The target is an RNA polymerase sigma factor from Bacillaceae: MGNHKERLILEWYEQYGTELFRFVWIMLGTKEGCDDIVHDTFLKAWSAIDRFEEKSSVKTWLFAIAKHKVLDEIRRQKRRRIFLRRLAESYIPSGLDVQKIVELKEEAKELMKQIQELKPNYRIVIILSKVEECTSKEIAEILGWSEAKVRKTLSRAIQMLKKEKWMKGGDGIERSI

The starting design is a 71-residue, three-helix minibinder: SARARARRRWRLNARYFRRALRRMPPDDSEERLRRAMRAAVREIREDGPPGPYDREDFIDEALREIRDAVR

Binder helix 1 lies along target Leu10, Tyr13, Glu14 and Phe21. Helix 2 covers target His39, Leu43 and Trp46, with salt bridges to Glu6 and Asp40. Helix 3 runs from target Arg22 and Trp25 to a hydrophobic surface that includes Leu111, Ile115, Val131 and Leu161. All structures and outcomes here are computed predictions, untested by experiment. Each mutant is compared with its parent, the best design so far.

## Mutant 1: D60I/E65S

In a word, the prediction for D60I/E65S is neutral. Binder Ile60 rests on target Lys105 and Ala108, which Asp60 only grazes, while Ser65, like Glu65, hardly reaches target Lys130. The added packing brings no evident benefit, and the parent stays.

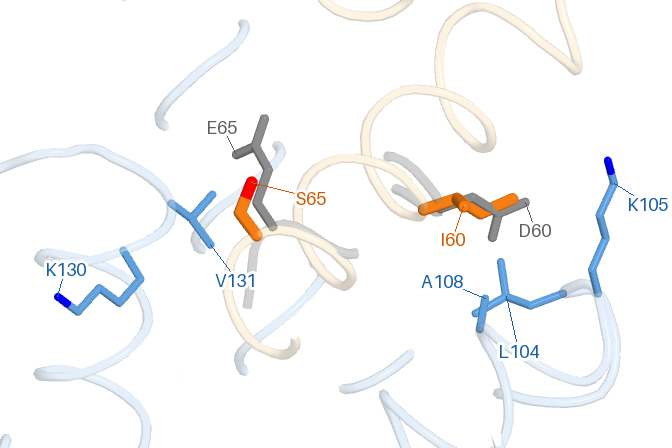
D60I/E65S, with old side chains in gray, new ones in orange, and target residues including Lys105, Ala108 and Lys130 in blue. Here and below, any dashes link polar atoms that lie close in one sampled model; the text goes by what most predictions agree on, which may be fewer bonds.

## Mutant 2: R18K/L33K

Modelled against the target, R18K/L33K loses affinity and is set aside. Binder Lys18 still sits on target Leu10, but Lys33 gives up leucine's packing against target Leu43 and Trp46. Nearby contacts rearrange, and binder Arg32 loses its salt bridge. A charge on this hydrophobic patch is the likelier cause, though neither substitution is tested alone.

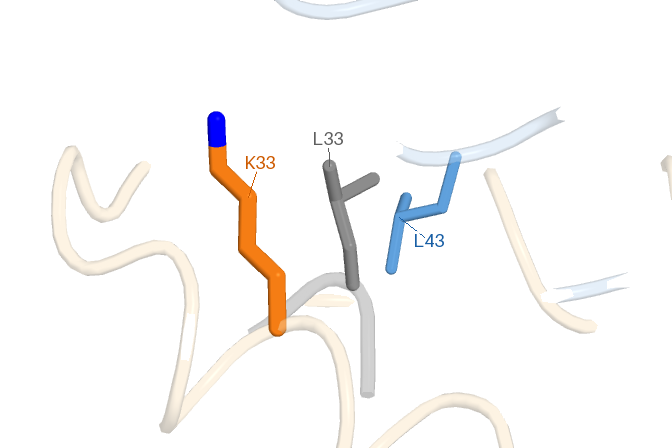
L33K beside target Leu43, with the parent laid onto the mutant's pose.

## Mutant 3: V70R

The computed binding call for V70R is a loss. Binder Arg70 keeps valine's contacts with target Leu161 and Lys162, reaches Lys165 and hydrogen-bonds to Gln114. Placing a positive charge beside two lysines probably costs more than those additions return. Val70 stays in the parent.

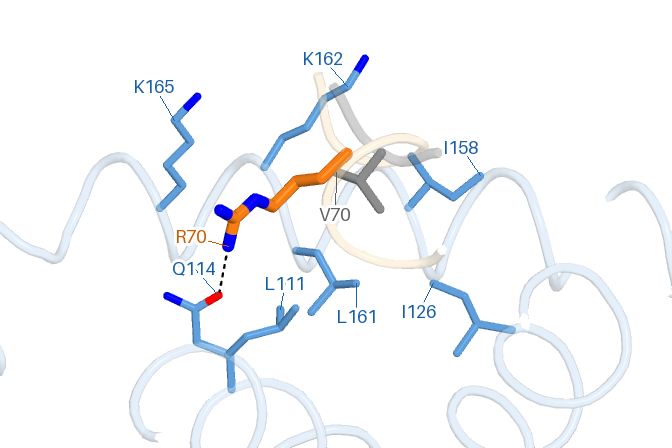
V70R among target Gln114, Leu161, Lys162 and Lys165.

## Mutant 4: L63D/I66Q

The binder receives L63D/I66Q, and predicted binding declines steeply. In the parent, Leu63 lies against target Ala108, Leu111 and Met112, and Ile66 against target Ile115, Ile126 and Val131. The mutant cannot be placed reliably and is dropped. Presumably this nonpolar surface cannot compensate charged or polar groups for the water they shed.

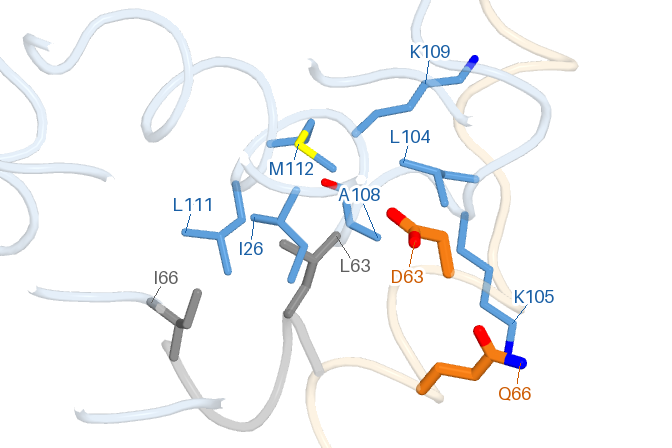
L63D/I66Q laid onto the parent's pose, near target Ala108, Leu111 and Met112.

## Mutant 5: R32K/R55Q

Summed up briefly, R32K/R55Q is predicted to be far better. Binder Lys32 preserves the salt bridge to target Glu6. Binder Gln55 settles against target Phe21 and Trp25, where arginine only brushed Trp25, and binder Arg7 and Asp60 also gain packing. The loop's closer fit to the aromatic rings is a plausible cause, but the substitutions arrive together. Both enter the new parent.

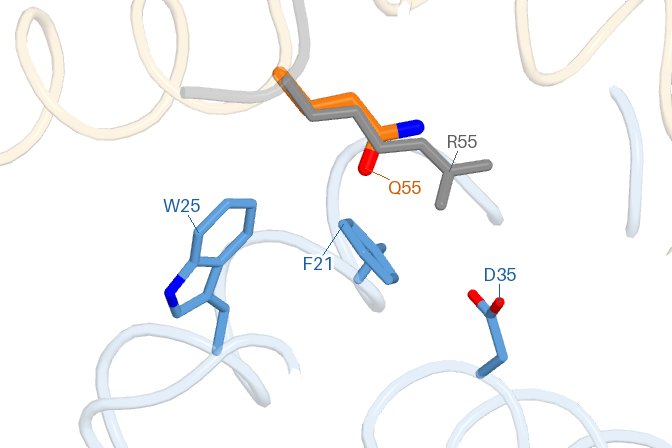
R55Q with target Phe21, Trp25 and Asp35.

## Mutant 6: F17N/E56D

Set against the target, F17N/E56D shows a large loss in predicted affinity and is discarded. The parent's Phe17 covers target Leu10 and Tyr13, while its Glu56 lies on target Trp25, Glu103 and Leu104 and pairs with Lys31. No trustworthy pose emerges for the mutant. Removing the ring, shortening the acid, or both could be responsible.

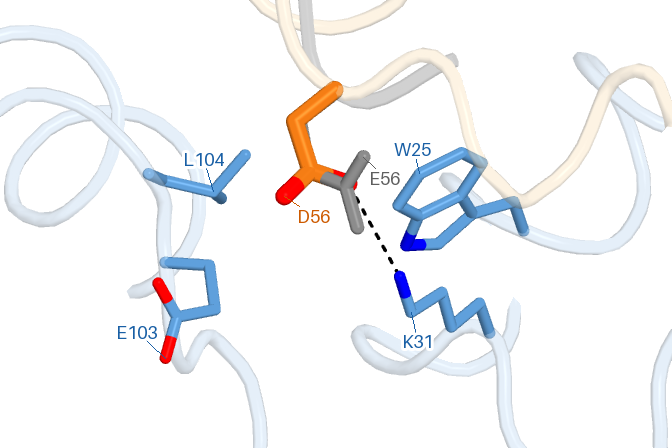
E56D with target Trp25, Lys31, Glu103 and Leu104.

## Mutant 7: D28L/V70Q

For D28L/V70Q, the binding call is a large predicted loss, so the parent stands. Its Asp28 touches target Trp46, and its Val70 rests on target Leu161 and Lys162. The mutant's placement is too uncertain to read new contacts. As with V70R, a polar side chain may suit position 70 poorly, although the loop substitution could contribute.

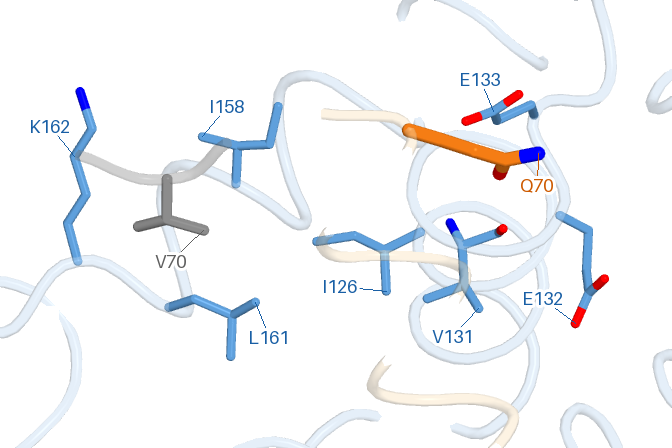
V70Q laid onto the parent's pose, near target Ile158, Leu161 and Lys162.

## Mutant 8: R18L/R67N

With R18L/R67N in the binder, the expected outcome is a sharp decline. Binder residue 18 leaves target Leu10 and Glu14 for Glu6. Binder residue 67 trades a salt bridge to target Glu107 and packing on Leu111 for a hydrogen bond to Lys165. Binder Arg7 and Leu21 lose contacts too, suggesting that helix 1 shifts. Either substitution could be responsible, and neither is kept.

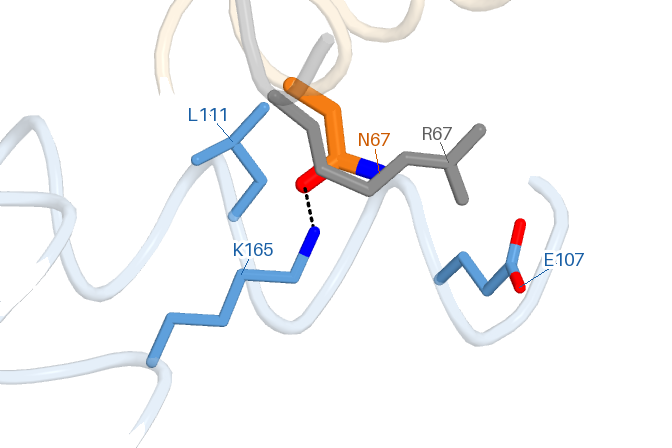
R67N with target Glu107, Leu111 and Lys165.

## Mutant 9: R18A/K32R

The one-word prediction for R18A/K32R is better. Binder Ala18 stays on target Leu10 without arginine's salt bridge to Glu14, so that bridge appears dispensable. The binder's restored Arg32 pairs with target Glu6 as lysine did, and its Asp28 eases off target Trp46. These contacts do not explain the gain. Both substitutions are carried forward.

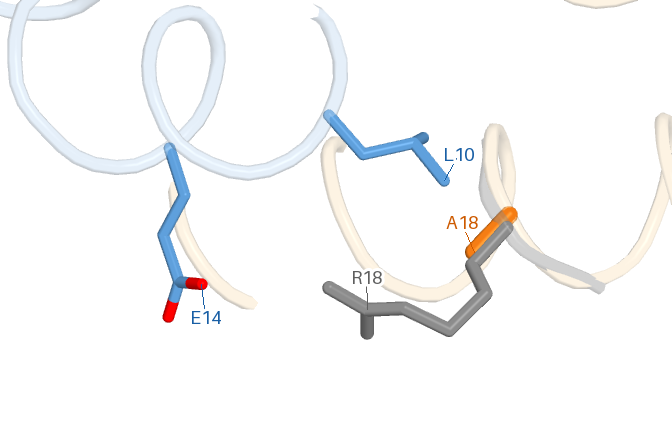
R18A with target Leu10 and Glu14.

## Mutant 10: L33M/R67Q

Mutant L33M/R67Q, modelled on the target, shows a loss in affinity. Binder Met33 keeps target Trp46 and adds Ile9, whereas binder Gln67 loses the salt bridge to target Glu107. That bridge also disappears with R67N, making it a reasonable suspect, but helix 2 contacts shift here as well. The parent is retained.

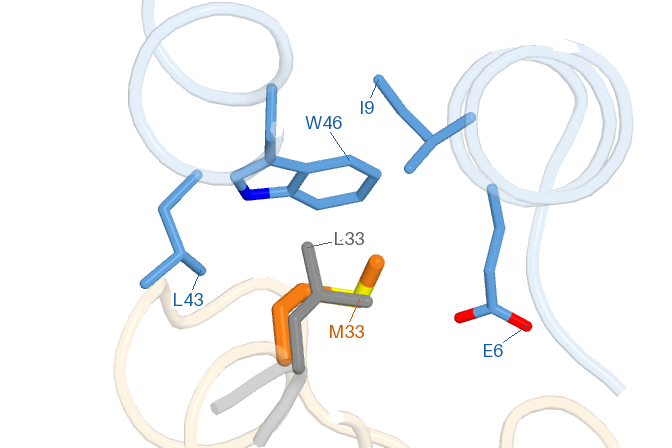
L33M with target Ile9, Leu43 and Trp46.

## Mutant 11: D28G/R34F

The predicted call on D28G/R34F is a loss of binding. Binder residue 28 only skims the target before and after. Binder Phe34 still lies on target Leu43 but cannot replace arginine's salt bridge to Asp40. The missing charge pair or a more flexible glycine loop may account for the result. Neither substitution is adopted.

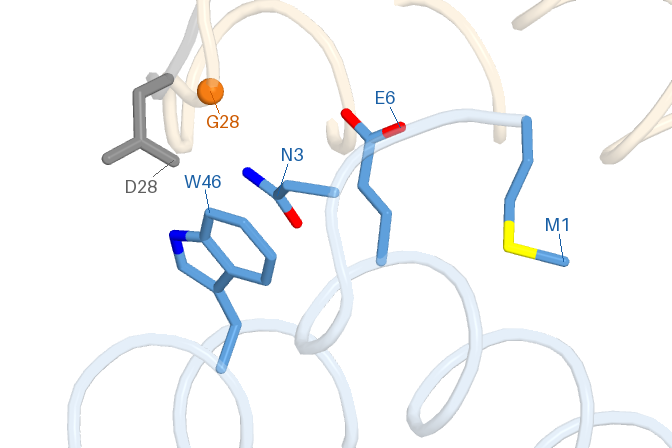
D28G near target Asn3, Glu6 and Trp46.

## Mutant 12: P49L

The substitution P49L is made, and computed binding improves. Neither proline nor leucine at this binder loop position has a lasting contact with the target, and elsewhere contacts are only lost. The interface therefore offers no explanation, though removing proline might let the loop relax. This mutant becomes the parent.

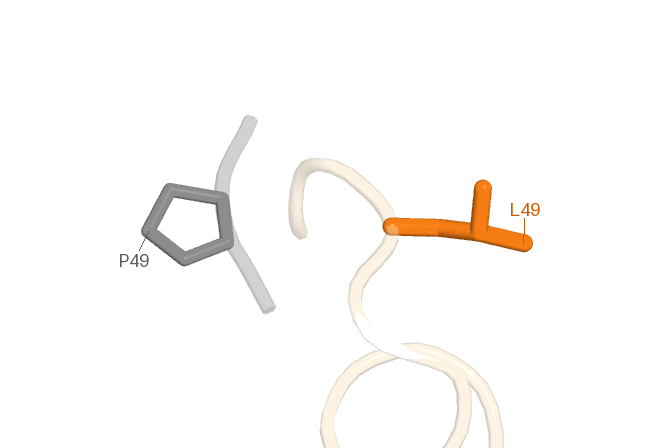
P49L with the previous binder laid onto the mutant's pose and no target residue close enough to draw.

## Mutant 13: E65D

Put in a word, E65D is neutral in the prediction. Binder Glu65 and Asp65 both merely graze target Lys130, which suggests a peripheral position. A new hydrogen bond from binder Asp60 to the backbone of target Lys105 brings no clear advantage, and the parent stays.

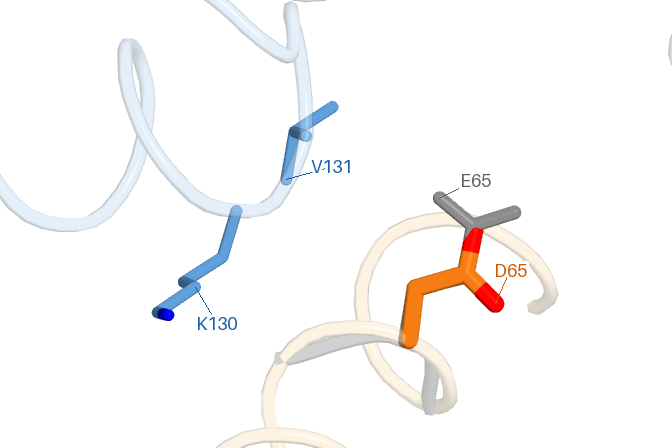
E65D beside target Lys130 and Val131.

## Mutant 14: I66V

Modelled against the target, I66V leaves affinity about the same. Binder Ile66 meets target Ile115 and Val131, whereas valine meets Leu111, and binder Leu63 picks up target Ile26. This surface seems able to repack around a smaller nonpolar side chain. The parent keeps isoleucine.

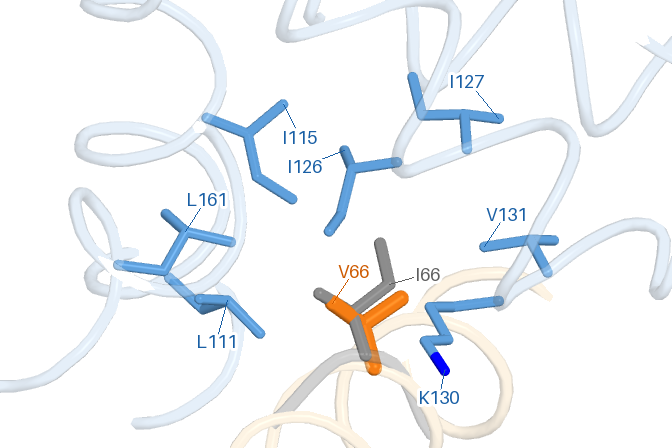
I66V among target Leu111, Ile115, Ile126 and Val131.

## Mutant 15: M37L/L63V

The binding call for M37L/L63V is no predicted change. Binder Leu37 reproduces methionine's contacts with target Tyr13, His39 and Leu43. Binder Val63 holds target Leu111 and exchanges Ala108 and Met112 for Ile115. Hydrophobic character may matter more than exact shape at both positions. The parent is unchanged.

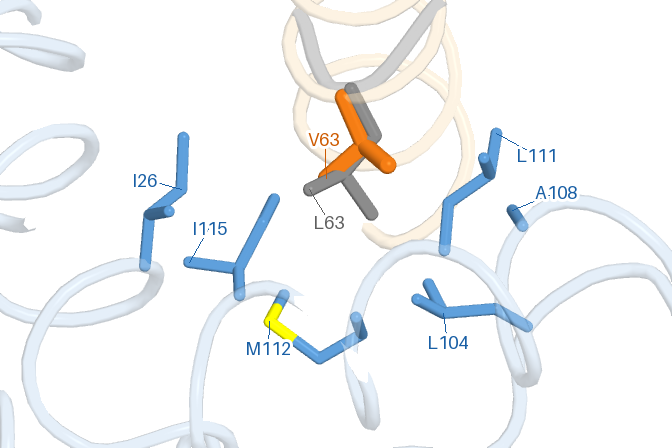
L63V among target Ala108, Leu111, Met112 and Ile115.

## Mutant 16: Q55E/F58Y

The binder takes Q55E/F58Y, and expected binding stays level. Binder Glu55 lies on target Phe21 as glutamine does. Binder Tyr58 keeps target Thr18 and Arg22, adding a hydrogen bond to the latter but losing Phe21. These differences may offset one another, and neither substitution goes forward.

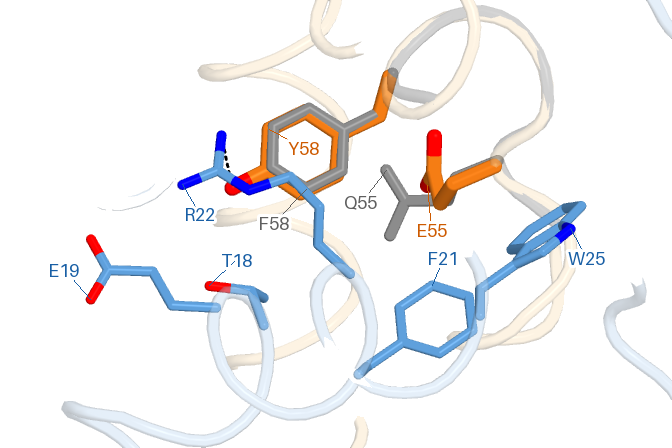
Q55E/F58Y with target Thr18, Phe21 and Arg22.

## Mutant 17: Q55M/I59M

In short, the prediction for Q55M/I59M is neutral. Binder Met55 extends beyond target Phe21 to Thr18 and Trp25, while binder Met59 matches isoleucine's contacts with target Arg22, Trp25, Ile26 and Leu104. The parent, which is kept, may already cover this patch adequately.

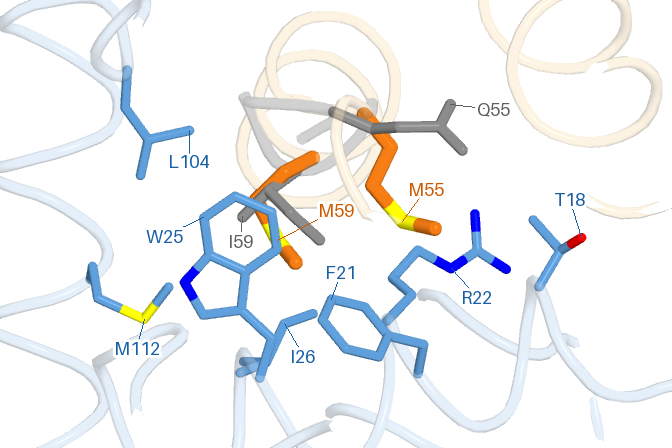
Q55M/I59M with target Phe21, Trp25, Ile26 and Leu104.

## Mutant 18: R34K/R38I

Against the target, R34K/R38I shows essentially no change in computed affinity. Binder Lys34 stays on target Leu43 but loses the salt bridge to Asp40. Binder Ile38 gives up the bridge to target Asp36 and scarcely reaches His39. Neither bridge looks essential, so losing the one to target Asp40 probably does not explain D28G/R34F by itself. The parent stands.

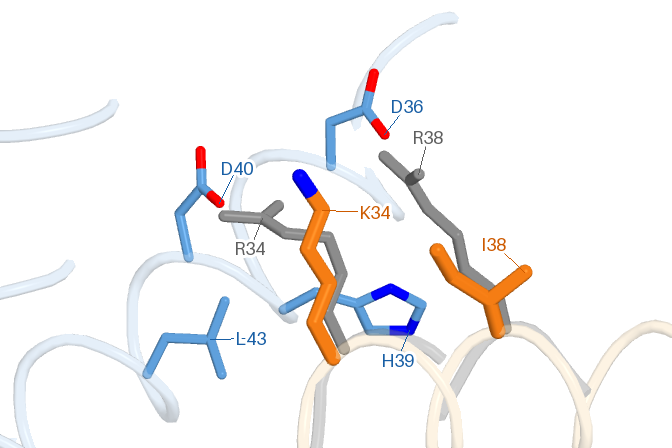
R34K/R38I with target Asp36, His39, Asp40 and Leu43.

## The resulting design

The best design overall is mutant 12, which carries R18A/P49L/R55Q relative to the start: SARARARRRWRLNARYFARALRRMPPDDSEERLRRAMRAAVREIREDGLPGPYDQEDFIDEALREIRDAVR

It is predicted to bind far better than the starting design, and its interface is modelled with confidence.

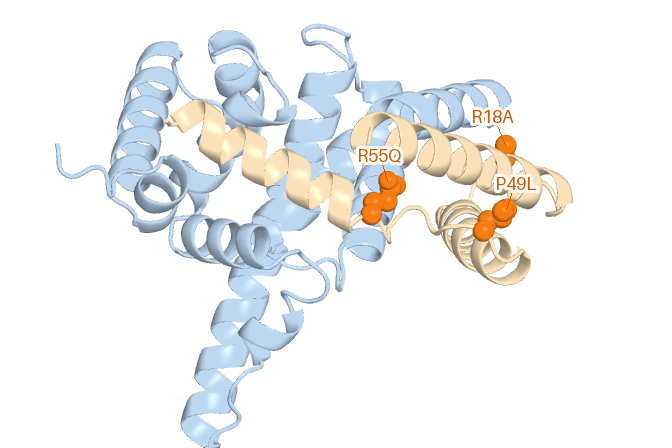
The final complex, with the target in pale blue, the binder in pale orange and the R18A/P49L/R55Q side chains as orange spheres.

## What this target wants

The predictions favor nonpolar side chains at binder positions 63, 66 and 70, facing target Leu111, Ile115, Val131 and Leu161. Valine is tolerated at 63 or 66. Across the site, binder Trp10, Phe17, Leu33 and Met37 cover the surface around target Tyr13 and Leu43. Leucine also serves at 37, and position 10 is never varied.

Around target Phe21 and Trp25, the models accept glutamine, glutamate or methionine at binder position 55, all of which pack where the original arginine does not. They also accept phenylalanine or tyrosine at 58 and isoleucine or methionine at 59. Binder Ala18 and Leu49 are worth keeping, although contacts explain neither and only Leu49 is tested alone.

Binder Glu56 and Arg67, paired with target Lys31 and Glu107, also look worth preserving, on the evidence of double mutants only. Position 65 and the salt bridges from 34 and 38 appear more forgiving. The predictions give little reason to add contacts for their own sake, and they argue most consistently against putting charged or polar side chains at binder positions 17, 33, 63, 66 and 70.